Engineer: The target is the major tail protein: MAQDTEGNDLNSVGIPLTGFIAVQLEGAPTFVEAATGGTEKVELPVGYKKVGLFKDDGGPQDASDKDDDIEFFQDGYKLGGKQTRTVQVTLAEFNDIVRELMAGKKPDVNGMIVVDEDNNNSFPIFTAVKFKNGVTVRRNGMGRIQKIEPDQDTRGEVKGNAVTFEWLFSDEIGGKFREWVFRPAVPKVPAAASGLGK

The starting minibinder is: MEELESEEERQEKLRELLAFFQFMLEEGPNLDDFIDEEEKRFEKKKEEFYRYRSDFSEEEVEALEELIAEVEEAFAKKRAELQ

Here is the predicted structure of the unmutated complex.
């Protein structure tokens, strides 16, 4: 973790700026290689599909894109001897990739899915979050849907589903997820901010 | 009609814009199914940059415009690959 000139750990208090979550719904599980997930640029293995984009910063988010905005909520860290690590996102109800994720089936050529059971399978999950301090945190591991909650509003606002994913132990990874923290090399803030004499 | 009220607000907005465009470069190739949505988000953030452009120095504008041009090239390349 990097520190600023005052000795503070800037990486531990970052404010989320943007990001995405992606899943692999078909094929044998594949994962981002441990050696490449922390580099400045990363490509996901073939077969990963984004299920949502995390909300960009708190800037003006006028009504035009609310259906595509997903808030990343991360509560994962160690809890005593019983480790449950999760990530929760609100997903648009009518996005085709989200429909596939939740039903465990692809829509046919007419867009139809026979709805039966919720998807109870495990599958690889990837998340990337960029923070306002310039740090990116990436995670990749096996997961499953733990919980789906309707996002209900008493005033008829846009609805979606709050989906909680649980990270699962995977022998290939040797844990619940690989995590990478990527930061600018120098300075301690984004490069343009180092020109403060303006 | 946005104006940044203080040097601290200016620096924070500058950092946010740089980080956002840099993230687009870092993660843009991972956007196949969402390329239209990501490009739309990119265009909105570009509009935000231009709203505050007068608050930034010539050097800061040049750095942001260079990043923006790189992101534009990355989207163009990705779209060509998806044909």
């Amino acid at each position: 973790m990097a520190q600023d000139t005052e000795g503070n750990d800037l990486n531990s208090v970052g404010i989320p700026l943007t990001g995405f979550i992606a899943v692999q719904l078909e094929g044998a599980p594949t994962f981002v290689e441990a050696a490449t997930g922390g580099t400045e640029k990363v490509e996901l293995p073939v077969g990963y599909k984004k299920v949502g984009l995390f909300k960009d910063d708190g800037g003006p988010q006028d009504a035009s894109d609310k259906d595509d905005d997903i808030e990343f909520f991360q509560d994962g860290y160690k809890l005593g001897g019983k480790q449950t690590r999760t990530v929760q996102v609100t997903l648009a109800e009518f996005n085709d990739i989200v429909r596939e994720l939740m039903a465990g089936k692809k829509p046919d050529v007419n867009g139809m899915i026979v709805v039966d059971e919720d998807n109870n399978n495990s599958f690889p999950i990837f998340t990337a979050v960029k923070f306002k301090n310039g740090v990116t945190v990436r995670r990749n591991g096996m997961g499953r849907i733990q919980k789906i909650e309707p996002d209900q509003d008493t005033r008829g606002e846009v609805k979606g589903n709050a989906v909680t994913f649980e990270w699962l132990f995977s022998d290939e990874i040797g844990g619940k997820f690989r995590e990478w923290v990527f930061r600018p090399a120098v300075p301690k803030v984004p490069a343009a901010a180092s020109g403060l004499g303006k | 009609m946005e104006e940044l009220e203080s040097e601290e607000e200016r620096q924070e907005k500058l950092r946010e814009l740089l980080a956002f465009f840099q993230f687009m470069l870092e993660e843009g190739p991972n956007l196949d199914d969402f390329i239209d949505e990501e490009e739309k988000r990119f265009e909105k953030k570009k509009e935000e940059f231009y709203r505050y452009r007068s608050d930034f120095s010539e050097e800061e504008v040049e750095a942001l415009e260079e990043l923006i041009a790189e992101v534009e090239e990355a989207f163009a390349k990705k779209r060509a690959e998806l044909q």

All structures and mutation effects here are inferred from computer predictions, not measured.

The first mutant changes the binder's glutamate 26 to arginine, in helix 1. What happens?

Analyst: Glu26 lies against the target's Glu40, a like charge. The mutation is predicted to destabilize the complex. No reliable pose emerges, so it is unclear why removing that apparent repulsion doesn't help.

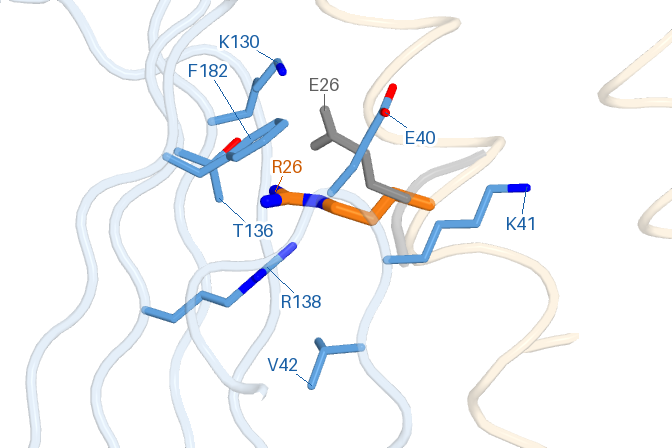
Glutamate 26 to arginine, overlaid on the earlier pose near target Glu40 and Lys130, with the old side chain gray, the new orange and target residues blue. Dashes in these pictures mark polar contacts in a single prediction; the text goes by what most predictions agree on, which may be fewer bonds.

Engineer: And glutamate 16 to lysine, in the same helix?

Analyst: Glu16 forms a salt bridge with the target's Lys132, though it also sits near the target's Asp57. The change is predicted to be strongly deleterious. The binder's placement becomes uncertain, perhaps because two positive charges would now meet.

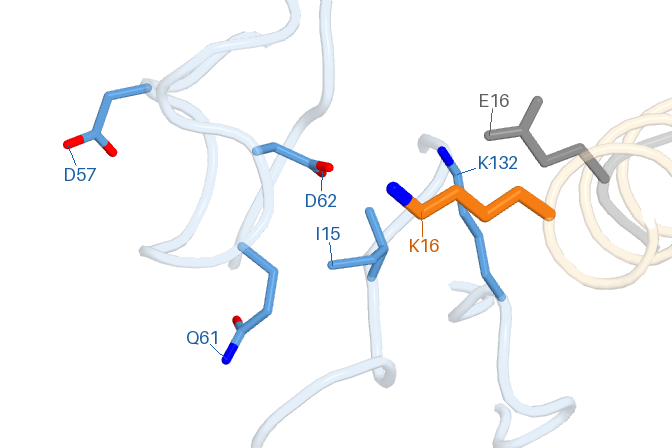
Glutamate 16 to lysine, with target Asp57 and Lys132.

Engineer: What about aspartate 33 to asparagine, in the loop after helix 1?

Analyst: Asp33 pairs with the target's Lys49 and rests on its Ile97. This mutant is predicted to stabilize the complex and becomes the working design. Asn33 only grazes target residues 48 to 50, while the binder's Gln22 reaches the target's Pro184. A neutral side chain may let the binder settle differently.

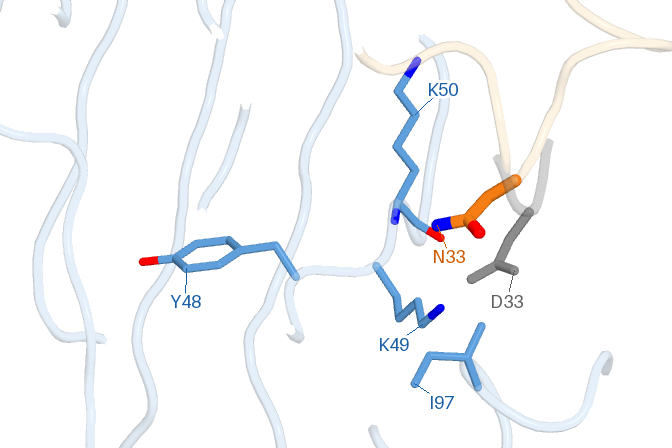
Aspartate 33 to asparagine, with target Tyr48, Lys49, Lys50 and Ile97.

Engineer: Suppose we combine phenylalanine 20 to tyrosine, glutamate 26 to histidine, asparagine 33 to tryptophan and glutamate 38 to tyrosine?

Analyst: Phe20 touches the target's Leu17 and Thr18, and Asn33 makes only glancing contact. Glu26 now forms a salt bridge with target Lys130, as does Glu38, in helix 2, with target Lys50. The set is predicted to be deleterious. Tyr20 keeps the old contacts and Trp33 leans on the target's Lys49 and Lys50, but both bridges vanish, a possible cause.

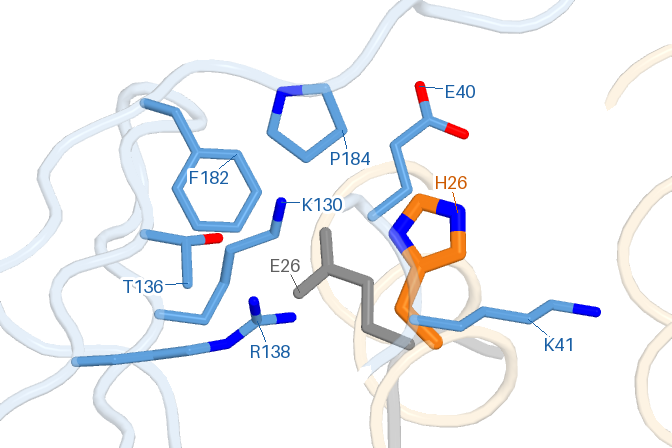
Glutamate 26 to histidine, with target Glu40, Lys41 and Lys130.

Engineer: How about glutamate 26 to aspartate, phenylalanine 34 to tyrosine, glutamate 37 to arginine and glutamate 60 to arginine?

Analyst: On the target, Glu26 engages Lys130 and Thr136, the loop's Phe34 covers Lys50, Val51 and Leu53, Glu37 sits near Glu93, and Glu60 in helix 3 brushes Pro190. Together the mutations are predicted to destabilize the complex severely. They leave no dependable pose, and none can be singled out.

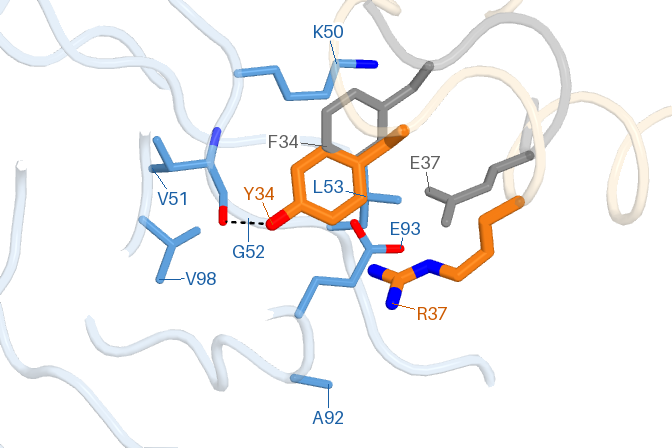
Phenylalanine 34 to tyrosine and glutamate 37 to arginine, with target Val51, Leu53 and Glu93.

Engineer: What does glutamine 22 to isoleucine do?

Analyst: Gln22, in helix 1, rests against the target's Pro184. The mutation is predicted to be highly deleterious. The pose is unresolved, but this site may need a flexible polar side chain rather than a branched hydrophobic one.

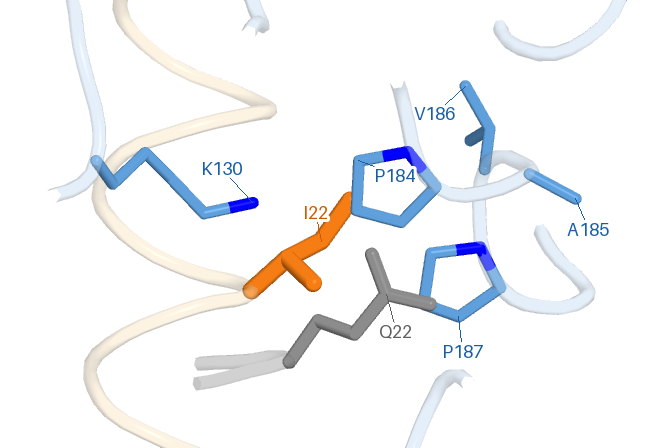
Glutamine 22 to isoleucine, with target Lys130, Pro184 and Ala185.

Engineer: And lysine 45 to glutamine, in helix 2?

Analyst: Lys45 makes a salt bridge with the target's Asp56. Replacing it is predicted to destabilize the complex. Gln45 just skims the target's Gly58 and Gly59, and the binder shifts, parting its Glu26 from target Lys130. The lost charge may matter in this setting, as may the shift.

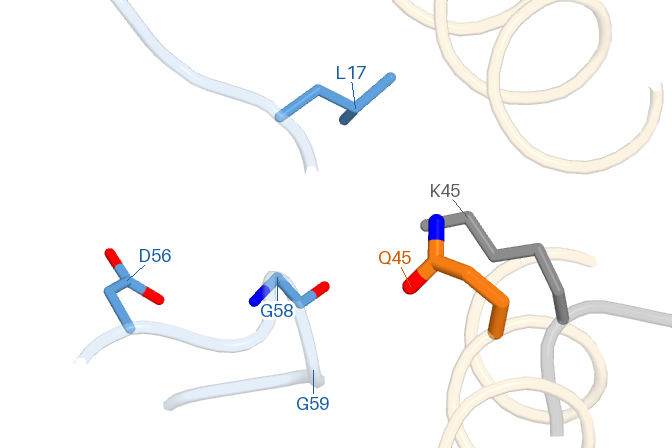
Lysine 45 to glutamine, with target Asp56, Gly58 and Gly59.

Engineer: What comes of glutamate 16 to valine, alanine 19 to glutamate, phenylalanine 20 to histidine and phenylalanine 34 to tyrosine?

Analyst: In helix 1, Glu16 touches the target's Leu17, Ala19 its Lys130, and Phe20 its Leu17 and Thr18. Phe34 covers the target strand around Val51. The combination is predicted to be strongly deleterious. With no trustworthy pose, weakened hydrophobic packing is only a guess.

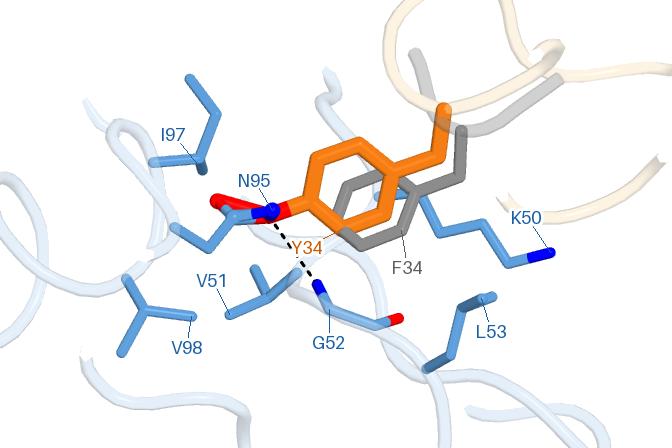
Phenylalanine 34 to tyrosine, with target Lys50, Val51 and Leu53.

Engineer: Take alanine 19 to tyrosine, leucine 31 to phenylalanine, lysine 45 to tyrosine and glutamate 48 to lysine. What then?

Analyst: Ala19 meets the target's Lys130, the loop's Leu31 grazes its Lys50, and Lys45 pairs with its Asp56. Glu48 has no stable partner. This mutant is predicted to be beneficial and is carried forward. Tyr19 spreads across the target's Lys130, Lys132, Asn133, Gly134 and Val186, and Phe31 nestles against its Phe20, Leu44 and Lys50. Tyr45 hardly reaches target Asp56, so that bridge is dispensable here, and Lys48 stays free. The added aromatic packing probably helps, though no mutation is isolated.

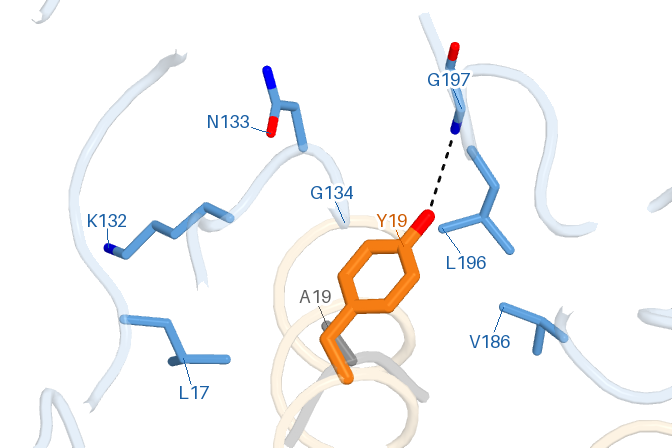
Alanine 19 to tyrosine, with target Lys132, Asn133, Gly134 and Val186.

Engineer: What of glutamine 11 to methionine, glutamate 38 to asparagine, arginine 41 to leucine and glutamate 59 to lysine?

Analyst: Gln11 and Glu59 lie by the target's C-terminal stretch. Glu38 pairs with target Lys50, while Arg41, also in helix 2, hydrogen-bonds to the target's Thr18 and Phe54 backbone. A large destabilization of the complex is predicted. Asn38 and Leu41 touch only the target's Leu53, and the binder moves, plausibly for want of those polar anchors.

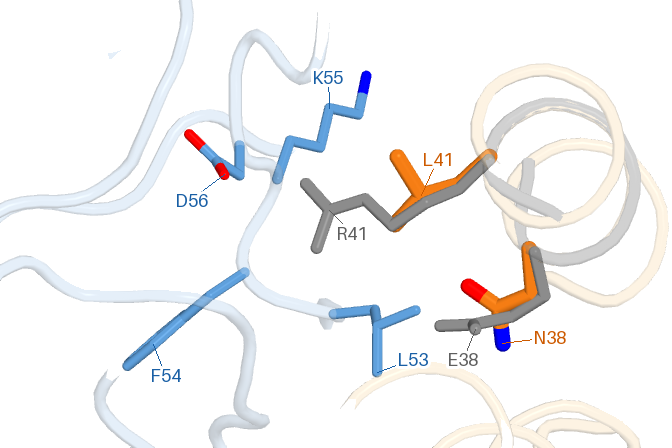
Arginine 41 to leucine and glutamate 38 to asparagine, with the old binder overlaid on the new pose near target Leu53 and Phe54.

Engineer: And glutamate 26 to arginine, phenylalanine 34 to tyrosine, glutamate 37 to lysine and arginine 41 to threonine?

Analyst: Glu26 holds the target's Lys130 and Thr136, Phe34 and Arg41 flank its Leu53, and Glu37 has no lasting contact. These are predicted to be very deleterious. No convincing pose remains. Losing Arg41's hydrogen bonds could contribute, but arginine 26 was also unfavorable alone.

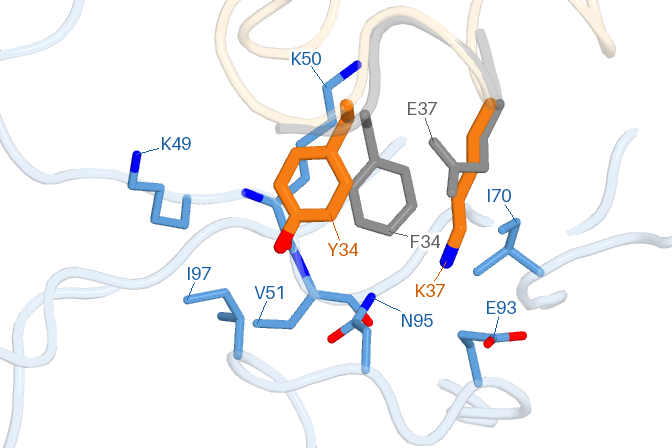
Phenylalanine 34 to tyrosine and glutamate 37 to lysine, overlaid on the earlier pose near target Lys50, Val51 and Glu93.

Engineer: What about isoleucine 35 to leucine, in the loop?

Analyst: Ile35 has no steady contact with the target. The swap is predicted to stabilize the complex, so it joins the working design. Leu35 has none either, suggesting an effect on loop shape. The backbone of binder Gly28 gains a hydrogen bond to target Lys50, while binder Glu26 releases the target's Lys130 and Thr136.

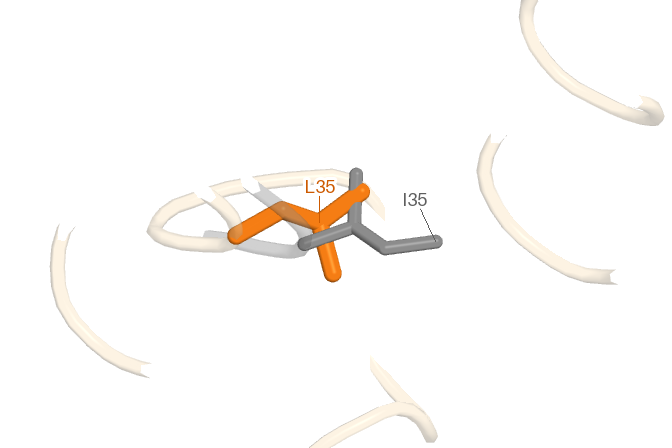
Isoleucine 35 to leucine, with no target residue near enough to show.

Engineer: And asparagine 30 to glutamate?

Analyst: Asn30, ending helix 1, now lacks a consistent partner. The mutation is predicted to be deleterious. Glu30 merely brushes the target's Val42, so the contacts offer little explanation.

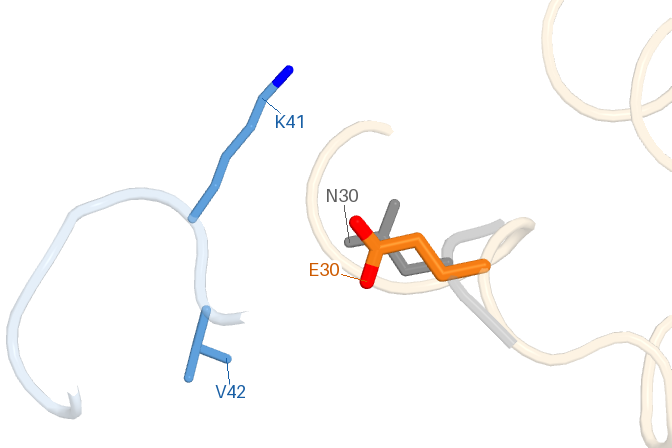
Asparagine 30 to glutamate, with target Lys41 and Val42.

Engineer: How do tyrosine 50 to glutamate and phenylalanine 75 to tyrosine fare?

Analyst: Neither residue, in helices 2 and 3 respectively, steadily touches the target. The pair is predicted to be beneficial and is kept. Both new side chains also stay off the interface, but the pose shifts. Binder Phe31 reaches target Phe126, and binder Asn33 and Leu35 engage target Lys50 as binder Phe34 withdraws. The effect is presumably indirect, through the binder's own packing.

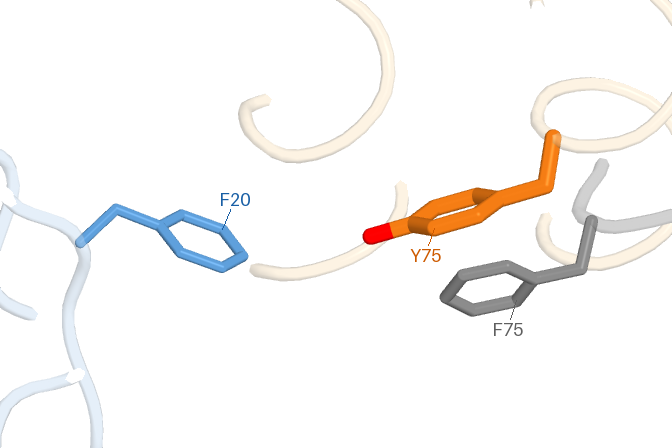
Phenylalanine 75 to tyrosine, with target Phe20.

Engineer: And glutamate 27 to lysine, in helix 1?

Analyst: Glu27 lies on the target's Phe20 and forms a salt bridge with its Arg138. Reversing the charge is predicted to destabilize the complex greatly. Lys27 still touches that ring, but the bridge is gone and the binder shifts, probably repelled by the arginine.

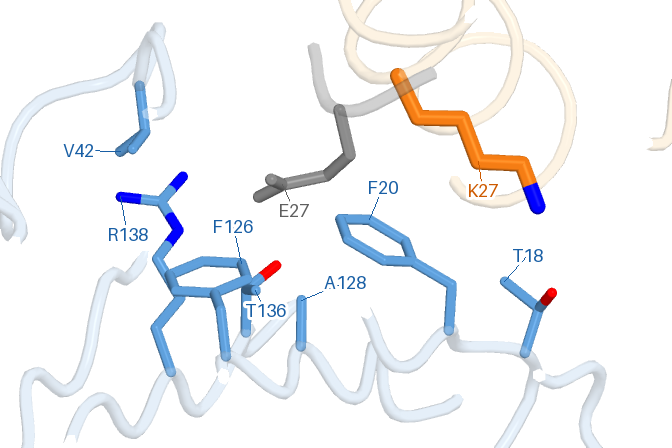
Glutamate 27 to lysine, with target Phe20 and Arg138.

Engineer: Which design comes out best, and what does this target want?

Analyst: The working design that gained Glu50 and Tyr75 is predicted to be far better than the start: MEELESEEERQEKLRELLYFFQFMLEEGPNFDNFLDEEEKRFEKYKEKFERYRSDFSEEEVEALEELIAEVEEAYAKKRAELQ

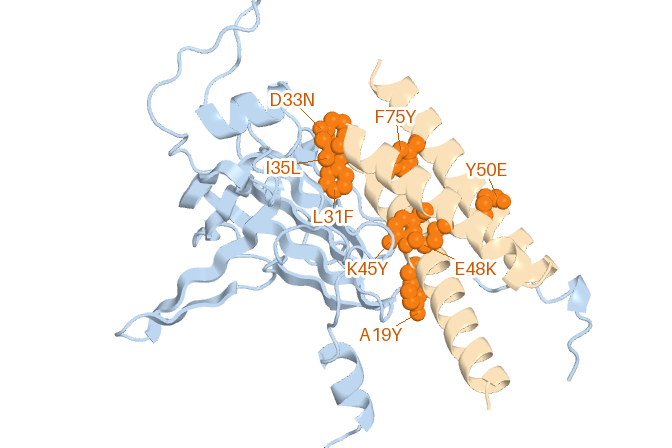
The final complex, with the target pale blue, the binder pale orange and mutated side chains as orange spheres.

Analyst: The predictions favor aromatic side chains on the target's strands: binder Tyr19 near target Lys130, Phe23 across target Phe20 and Ala128, and Phe31 against target Phe20 and Phe126. In the binder's loop they favor neutral Asn33 and Leu35, which end up beside target Lys50.

They also favor polar anchors: binder Glu27 for target Arg138, Gln22 for target Lys130 and Ala185, and, on evidence from combined mutations, Glu38 for target Lys50 and Arg41 for target Thr18 and Phe54.

They argue against positive charge at binder positions 16, 26 and 27, isoleucine at 22, glutamate at 30 and glutamine at 45. Tyrosine at 34 is suspect, but never appears alone.